The target is a thioredoxin-like fold domain-containing protein: MKLKIFTKVDCPNCPLAKALGKKFETNGTAVEWYDLDEEEGLMEAVYHDVLSTPSLLVFTENDTLAKAWHGKVPEENELKKALKIEE

Our starting binder is a nanobody, numbered sequentially along its chain: QVQLQESGGGLVQPGSSLRLSCAASGFTFDENVMHWVRQAPGKGPEWVSIINSKGTITNYATSVKGRFSISRDNPSKTLYLQMNSLRPEDSAVYYCARISFSGDVLYIGGDGLYRGQGTQVTVSS

This is the structural model for those sequences.
């Protein structure tokens, strides 16, 4: 499982997304960070239809989108559940 | 003033190729990420392809990957979309656009984005 986190400046809830993502990264989750103010981050966001920030997207090892939160930060337990490929 | 003019559309048969062009003026073209958006009747805008300011990184929607190729010529301020192996589902008005935000919301193909009047692509048997 991999977590992609999309943020930008002028984003009131992005600090919360960053804090949550850092907690999971510290605990061993593969986290990729995308800054929409940089070209590389912007292009990844458009590719995944990320239209607002913060956005958190959970992918399987086969690069299939398993769960997404667009323009909001999930509760920690929701994110834990998604990262375990809940059935 | 920002201006974008799309051209190169037409009526073609399935399997045909078309090359779209977009002439840009009124902004610093070589500092802007550019993209193509299409809109079929009765549907919302659909992102097609994106290219970074230098033209070195590109991405495509899954539905067009392997068939479409985006490119740009920064000296002439022109964006291109080469469309090969066209299918009826590719029929739409195609717009070129630069990326814009309103706060933390990205606008694609609508309000807050600068795009032209579009060029019609019709693929029919």

Nothing here is measured; every structure and outcome is a computed prediction.

We begin by changing the binder's valine 33 to phenylalanine, glycine 103 to glutamate and valine 105 to histidine. With these substitutions, predicted binding comes out weaker than for the starting design. Val33, in CDR1, rests against the target's Glu39 and Leu42, while Gly103, in CDR3, hydrogen-bonds through its backbone to target Lys8. Larger side chains may crowd these spots, but the variant cannot be placed reliably, and we keep the start.

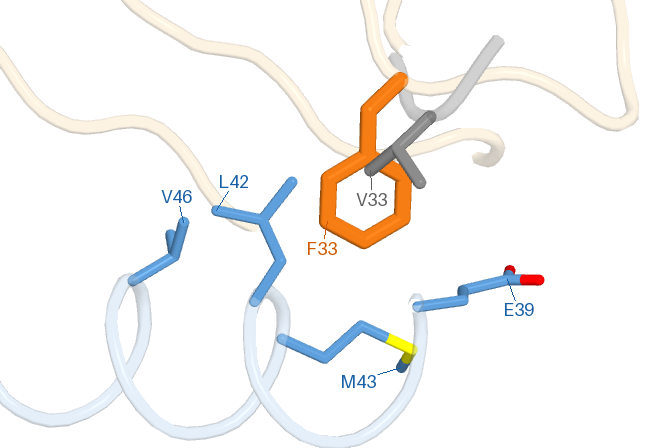
Valine 33 to phenylalanine, with the old side chain gray, the new one orange, and target Glu39, Leu42, Met43 and Val46 blue. Only one of the repeated predictions is pictured each time, with dashes for its possible hydrogen bonds; the description keeps to bonds found in a majority of the models.

Round two takes valine 33 to tyrosine, isoleucine 51 to leucine and aspartate 104 to serine. Predicted binding drops. The binder's Asp104 lies against target Cys11 and pairs backbone to backbone with target Thr53. Serine could keep that pairing, so another ring at position 33 is a suspect, although the new contacts are uncertain.

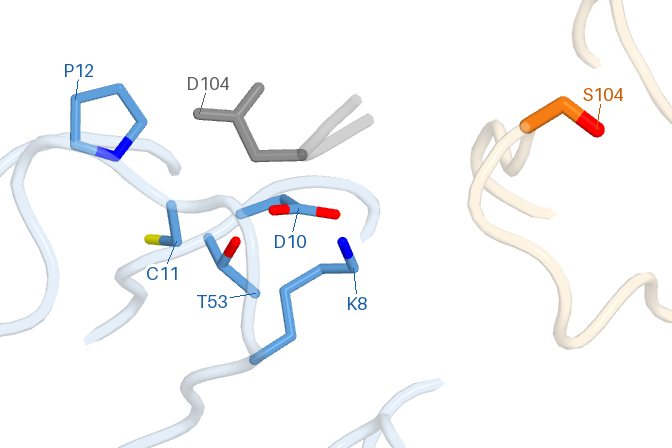
Aspartate 104 to serine, overlaid on the earlier pose, near target Cys11 and Thr53.

Next come threonine 58 to tryptophan, aspartate 104 to threonine and valine 105 to phenylalanine. The computed effect on binding is about neutral, and none is kept. Thr104 preserves the contacts with target Cys11 and Thr53, suggesting that this position can do without a negative charge. Phe105 settles against target Ser52, while Trp58, like the threonine before it, only grazes target Met43.

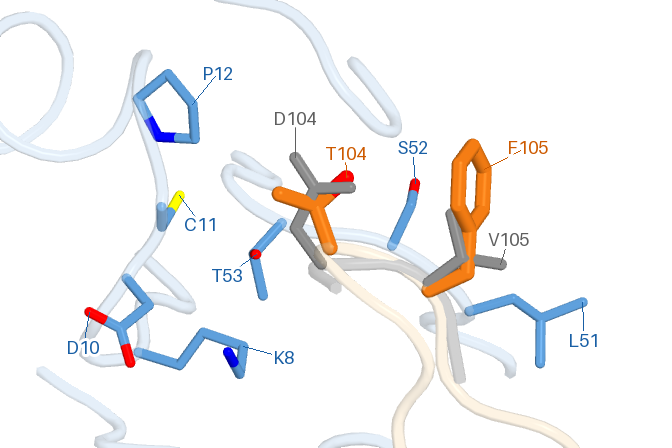
Aspartate 104 to threonine and valine 105 to phenylalanine, with target Cys11, Ser52 and Thr53.

Round four changes asparagine 52 to lysine, phenylalanine 101 to tyrosine and leucine 106 to histidine. If these go ahead, the starting design is expected to remain the better binder. In CDR3, Phe101 touches the target's Lys8, Leu36 and Leu42, and Leu106 touches its Leu42 and Leu51. More polar replacements may suit these leucines poorly, though we have no dependable structure to check.

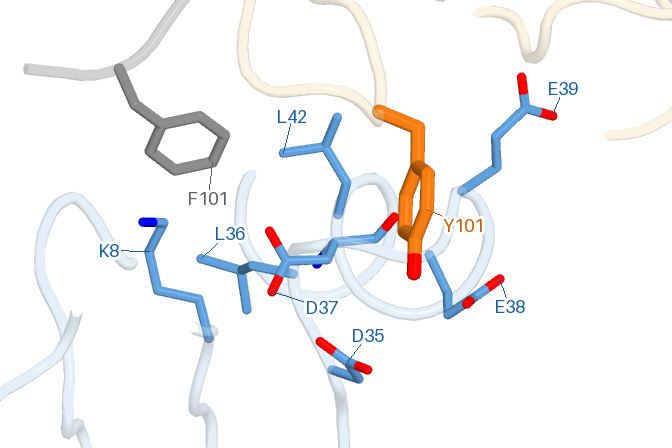
Phenylalanine 101 to tyrosine, overlaid on the earlier pose, near target Lys8, Leu36 and Leu42.

Now take isoleucine 50 to valine, leucine 106 to aspartate and isoleucine 108 to tryptophan. Afterward, the binder shows a predicted loss in affinity. All three original side chains meet hydrophobic target residues: Ile50 covers Met43 and Val46, and the other two share Leu51. The new arrangement is unresolved, but burying a charge at 106 would probably be costly.

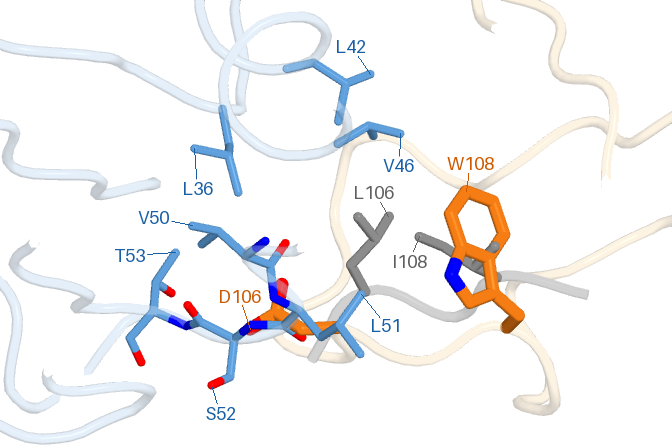
Leucine 106 to aspartate and isoleucine 108 to tryptophan, overlaid on the earlier pose, near target Leu42, Val46 and Leu51.

With isoleucine 57 to tryptophan, aspartate 104 to asparagine and valine 105 to methionine, modelled binding in round six comes out weaker than for the start. Ile57, in CDR2, leans on target Met43, where tryptophan might be too bulky. Without a trustworthy placement, we cannot blame any one substitution.

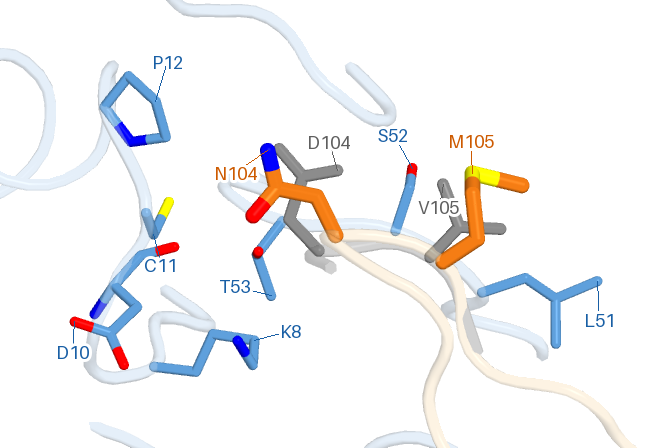
Aspartate 104 to asparagine and valine 105 to methionine, with target Cys11, Ser52 and Thr53.

Round seven brings asparagine 52 to tryptophan, phenylalanine 101 to tyrosine and isoleucine 108 to serine. Predicted binding falls. Serine would give up much of Ile108's hydrophobic contact with target Leu51, and tryptophan adds bulk near target Glu39 and Met43. Either might matter, but how this variant sits is unclear.

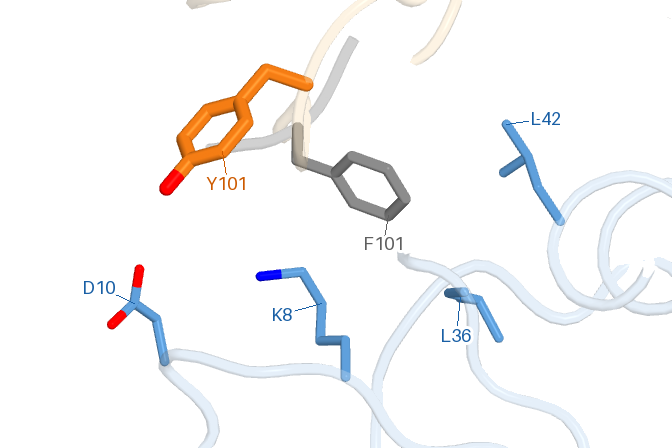
Phenylalanine 101 to tyrosine, overlaid on the earlier pose, beside target Lys8, Asp10, Leu36 and Leu42.

Then we have asparagine 52 to lysine, aspartate 104 to serine and leucine 106 to tyrosine. Their computed effect on binding is detrimental. Besides its side-chain contacts, the binder's Leu106 forms a backbone hydrogen bond with target Leu51. A large ring might pry those backbones apart, although no reliable complex emerges to show it.

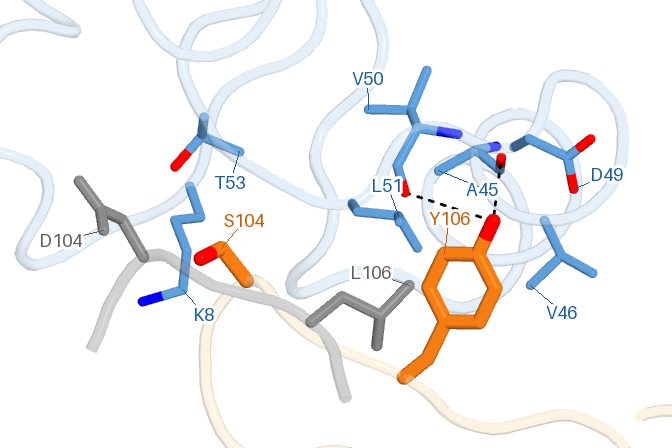
Leucine 106 to tyrosine and aspartate 104 to serine, with target Val46, Leu51 and Thr53.

Round nine changes isoleucine 57 to serine, asparagine 59 to phenylalanine and valine 105 to arginine. With these in place, the start is predicted to be outperformed as a binder. Where Asn59 only skims the target's Met43 and Tyr47, Phe59 presses against both, and framework Trp47 gains a hydrogen bond to the backbone of target Val46. These gains may outweigh Ser57 loosening its contact with Met43 and Asp104 leaving target Cys11. Arg105 hardly meets the target. All three substitutions carry forward as the best design so far.

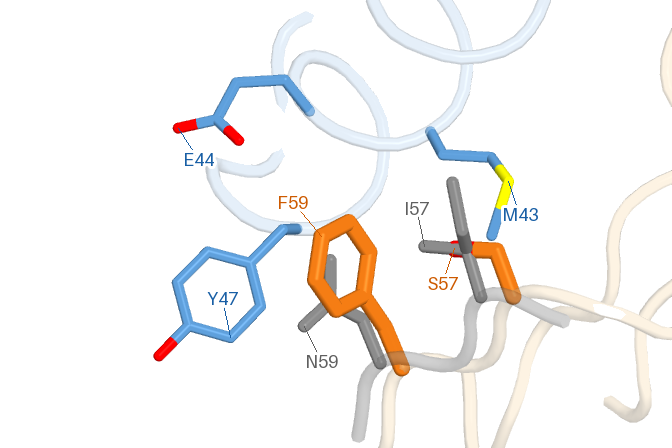
Asparagine 59 to phenylalanine and isoleucine 57 to serine, with target Met43, Glu44 and Tyr47.

On that background come valine 33 to tyrosine, glycine 103 to asparagine and aspartate 104 to asparagine. After these, the binder shows a large predicted loss in affinity and has no well-defined position. Val33, by now against target Glu39 and Met43, may lack room for a ring, and losing glycine's flexibility could also strain CDR3.

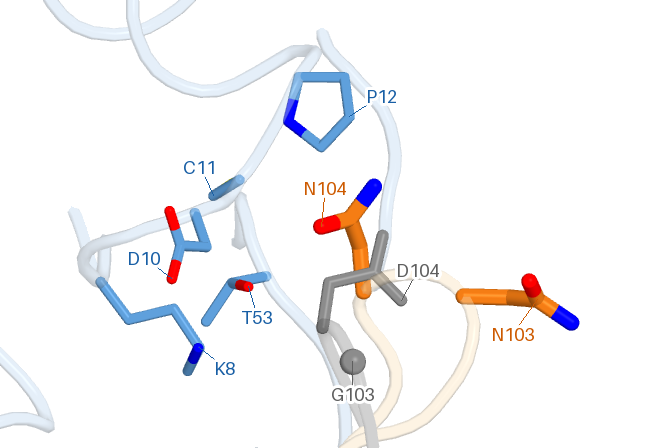
Aspartate 104 to asparagine and glycine 103 to asparagine, with target Lys8, Cys11 and Thr53.

With phenylalanine 101 to proline, aspartate 104 to glycine and leucine 106 to proline, computed binding in round eleven comes out far weaker than for the best design so far. Proline restricts the backbone and has no amide hydrogen to donate. That plausibly disrupts CDR3's pairing with target Leu51 and Thr53, though the resulting geometry is uncertain.

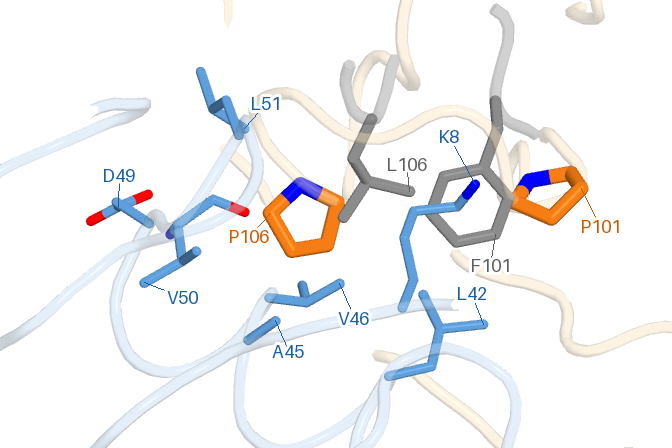
Leucine 106 to proline and phenylalanine 101 to proline, overlaid on the earlier pose, near target Lys8, Leu42 and Leu51.

Round twelve stays within CDR2: isoleucine 50 to valine, asparagine 52 to aspartate and serine 57 to aspartate. Predicted binding drops. Val50 still reaches target Met43 and Val46, and Asp57 remains peripheral. Asp52, however, puts a negative charge beside target Glu39 in place of a neutral amide. Repulsion is a likely contributor, and the binder's Ile108 also loses a contact with target Val46.

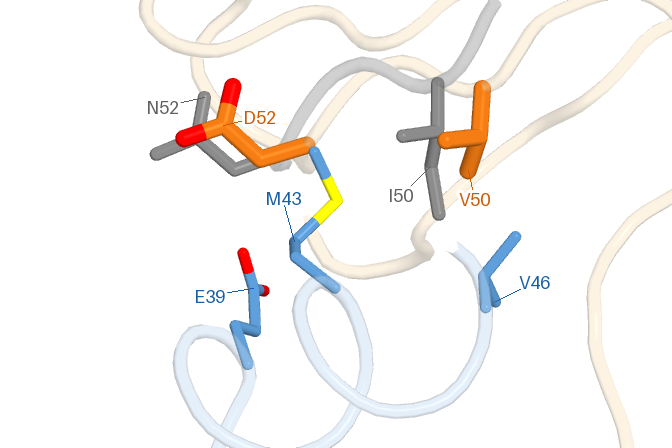
Isoleucine 50 to valine and asparagine 52 to aspartate, with target Glu39, Met43 and Val46.

Next are phenylalanine 101 to serine, glycine 103 to histidine and aspartate 104 to proline. The modelled effect on binding is strongly detrimental. The new contacts cannot be trusted, but serine removes the ring lying against target Leu36 and Leu42, and the other two may distort the backbone that bonds to target Lys8 and Thr53.

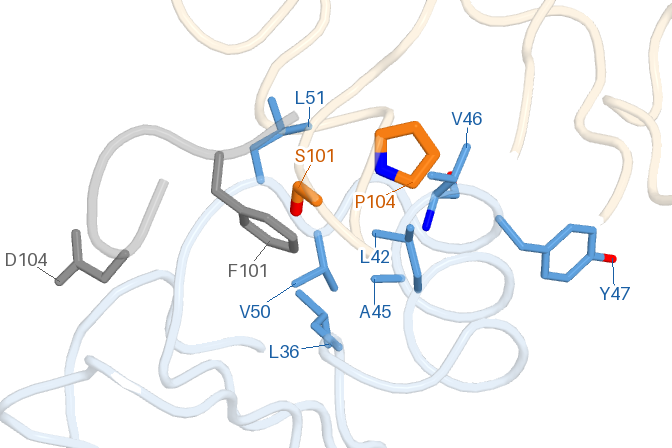
Phenylalanine 101 to serine and aspartate 104 to proline, overlaid on the earlier pose, with target Leu36, Leu42 and Leu51.

Round fourteen takes valine 33 to aspartate, phenylalanine 101 to isoleucine and leucine 106 to tyrosine. If these go ahead, the best design so far is expected to remain much the better binder. Lacking a credible new structure, we reason from the old one: Asp33 could repel target Glu39, while both side chains flanking target Leu42 at 101 and 106 change shape.

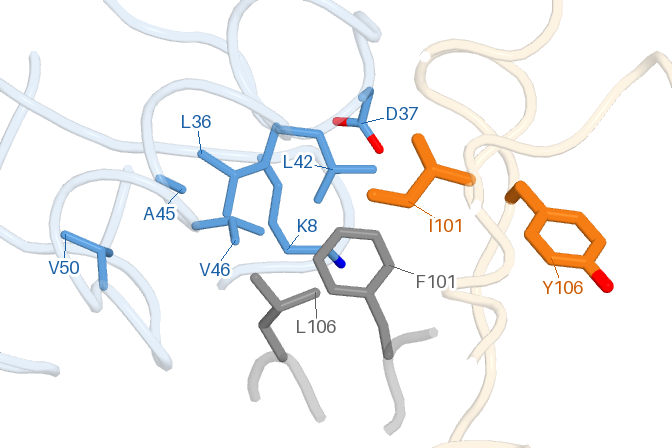
Leucine 106 to tyrosine and phenylalanine 101 to isoleucine, overlaid on the earlier pose, near target Leu36, Leu42 and Val46.

After serine 53 to asparagine, phenylalanine 101 to glutamate and leucine 106 to valine, the binder shows a steep predicted loss in affinity. Ser53, in CDR2, holds target Glu39 through both backbone and side-chain hydrogen bonds. Asparagine may not reproduce that geometry, and glutamate would bring charge among the target's leucines. The variant's own contacts remain undetermined.

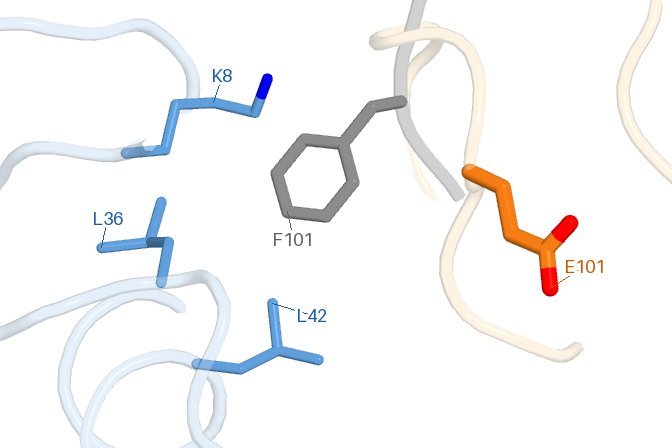
Phenylalanine 101 to glutamate, overlaid on the earlier pose, near target Lys8, Leu36 and Leu42.

Round sixteen combines valine 33 to isoleucine, asparagine 52 to arginine and phenylalanine 101 to asparagine. With these, predicted binding comes out far weaker, and no convincing complex forms. A small amide is probably a poor stand-in for the ring against target Leu36 and Leu42, and arginine may be too long for Asn52's place beside target Glu39 and Met43.

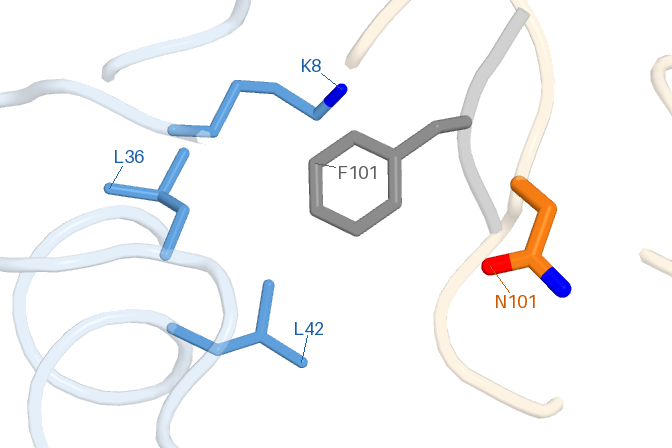
Phenylalanine 101 to asparagine, overlaid on the earlier pose, near target Lys8, Leu36 and Leu42.

Now consider isoleucine 51 to leucine, serine 57 to lysine and glycine 103 to lysine. Computed binding stays roughly level. Lys57 forms a salt bridge with target Glu40 and lies along target Met43. However, position 103 loses its hydrogen bond to target Lys8, and at target Val46 the binder gains an Ile99 contact but loses the Trp47 bond and the Ile108 contact. Gains and losses seem to cancel, and nothing is carried forward.

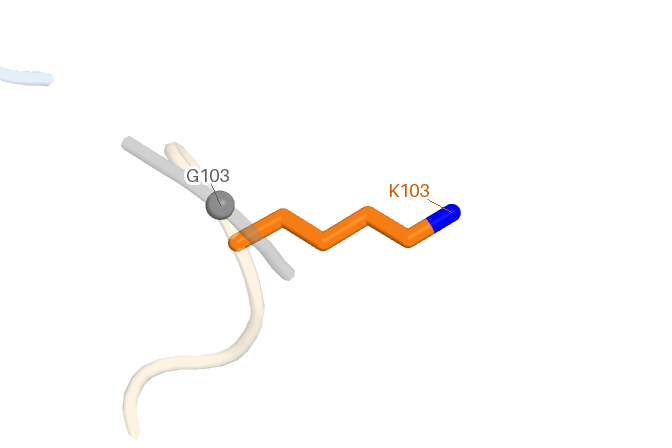
Glycine 103 to lysine, with no target residue near enough to be drawn.

Round eighteen changes phenylalanine 59 to asparagine, isoleucine 99 to serine and aspartate 104 to asparagine. The predicted effect on binding is strongly favorable, making this the best design so far. Asn104 keeps the backbone pairing with target Thr53, adds another hydrogen bond to that backbone and regains contact with target Cys11. Unlike aspartate, its side chain can donate a hydrogen bond, which may explain the fit. The binder's His35 also comes to rest on target Val46.

Other contacts fade. Asn59 keeps target Tyr47 but leaves Met43, Ser99 and Phe101 draw away from target Leu42, Ile108 leaves target Leu51, and Trp47 loses its hydrogen bond. Since Asn104 also appears in two poorer variants, the credit belongs to the combination, and the contacts do not fully explain so large a gain.

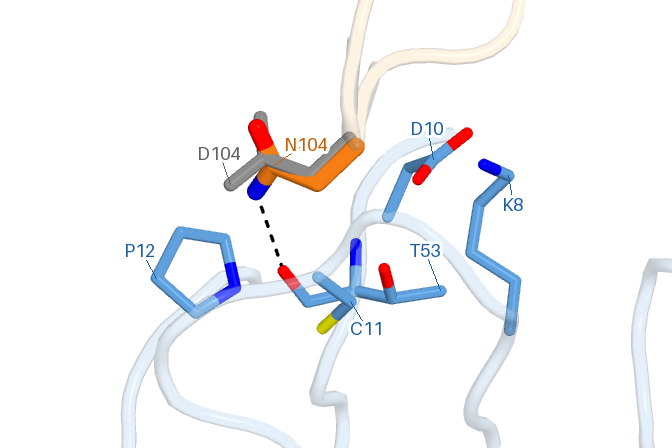
Aspartate 104 to asparagine, with target Lys8, Asp10, Cys11, Pro12 and Thr53.

Round nineteen takes histidine 35 to tryptophan, asparagine 59 to tryptophan and leucine 106 to methionine. If these go ahead, the best design so far is expected to remain by far the better binder. The tryptophans may crowd target Val46 and Tyr47, although position 59 has accepted a ring before, and methionine may fit target Leu42 and Leu51 less snugly. The placement is too uncertain to decide.

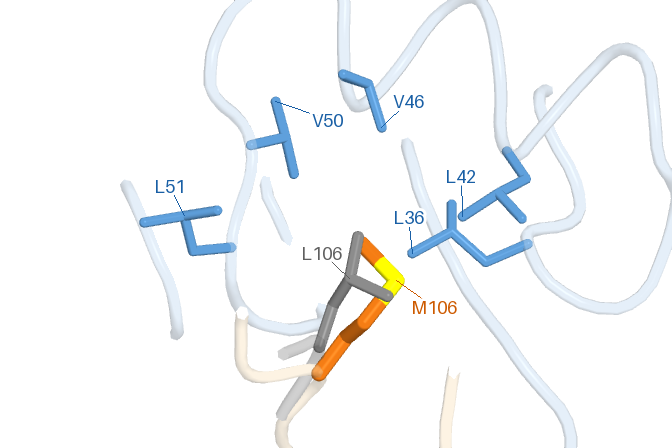
Leucine 106 to methionine, with target Leu36, Leu42, Val46 and Leu51.

The best design overall comes from round eighteen and is predicted to bind far better than the start, with a confidently modelled interface. It carries isoleucine 57 to serine, isoleucine 99 to serine, aspartate 104 to asparagine and valine 105 to arginine: QVQLQESGGGLVQPGSSLRLSCAASGFTFDENVMHWVRQAPGKGPEWVSIINSKGTSTNYATSVKGRFSISRDNPSKTLYLQMNSLRPEDSAVYYCARSSFSGNRLYIGGDGLYRGQGTQVTVSS

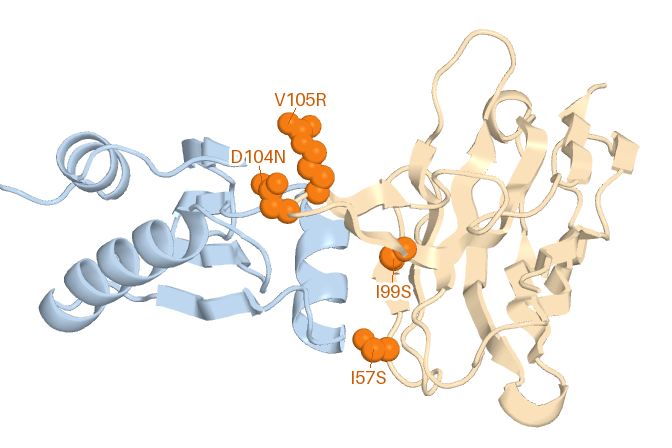
The whole final complex, with the target pale blue, the binder pale orange and side chains that differ from the start as orange spheres.

So what does this target want? Along its helical face, from Glu39 to Tyr47, the predictions favor hydrophobic cover from the binder's Val33, Trp47, Ile50 and Ile108, supported by His35, a neutral Asn52 and a hydrogen-bonding Ser53. Against its loops, they favor Phe101 and Leu106 on the target's leucines, and a CDR3 backbone free to bond with target Lys8, Leu51 and Thr53. The best combination has glycine at 103, asparagine at 104 and a small serine at 99, while binder positions 57, 59 and 105 allow more variety.

The predictions discourage rings at binder position 33, negative charge near target Glu39, proline in the contacting stretch of CDR3, and replacing Phe101 or Leu106. Because substitutions always arrive in threes, each of these preferences remains an inference.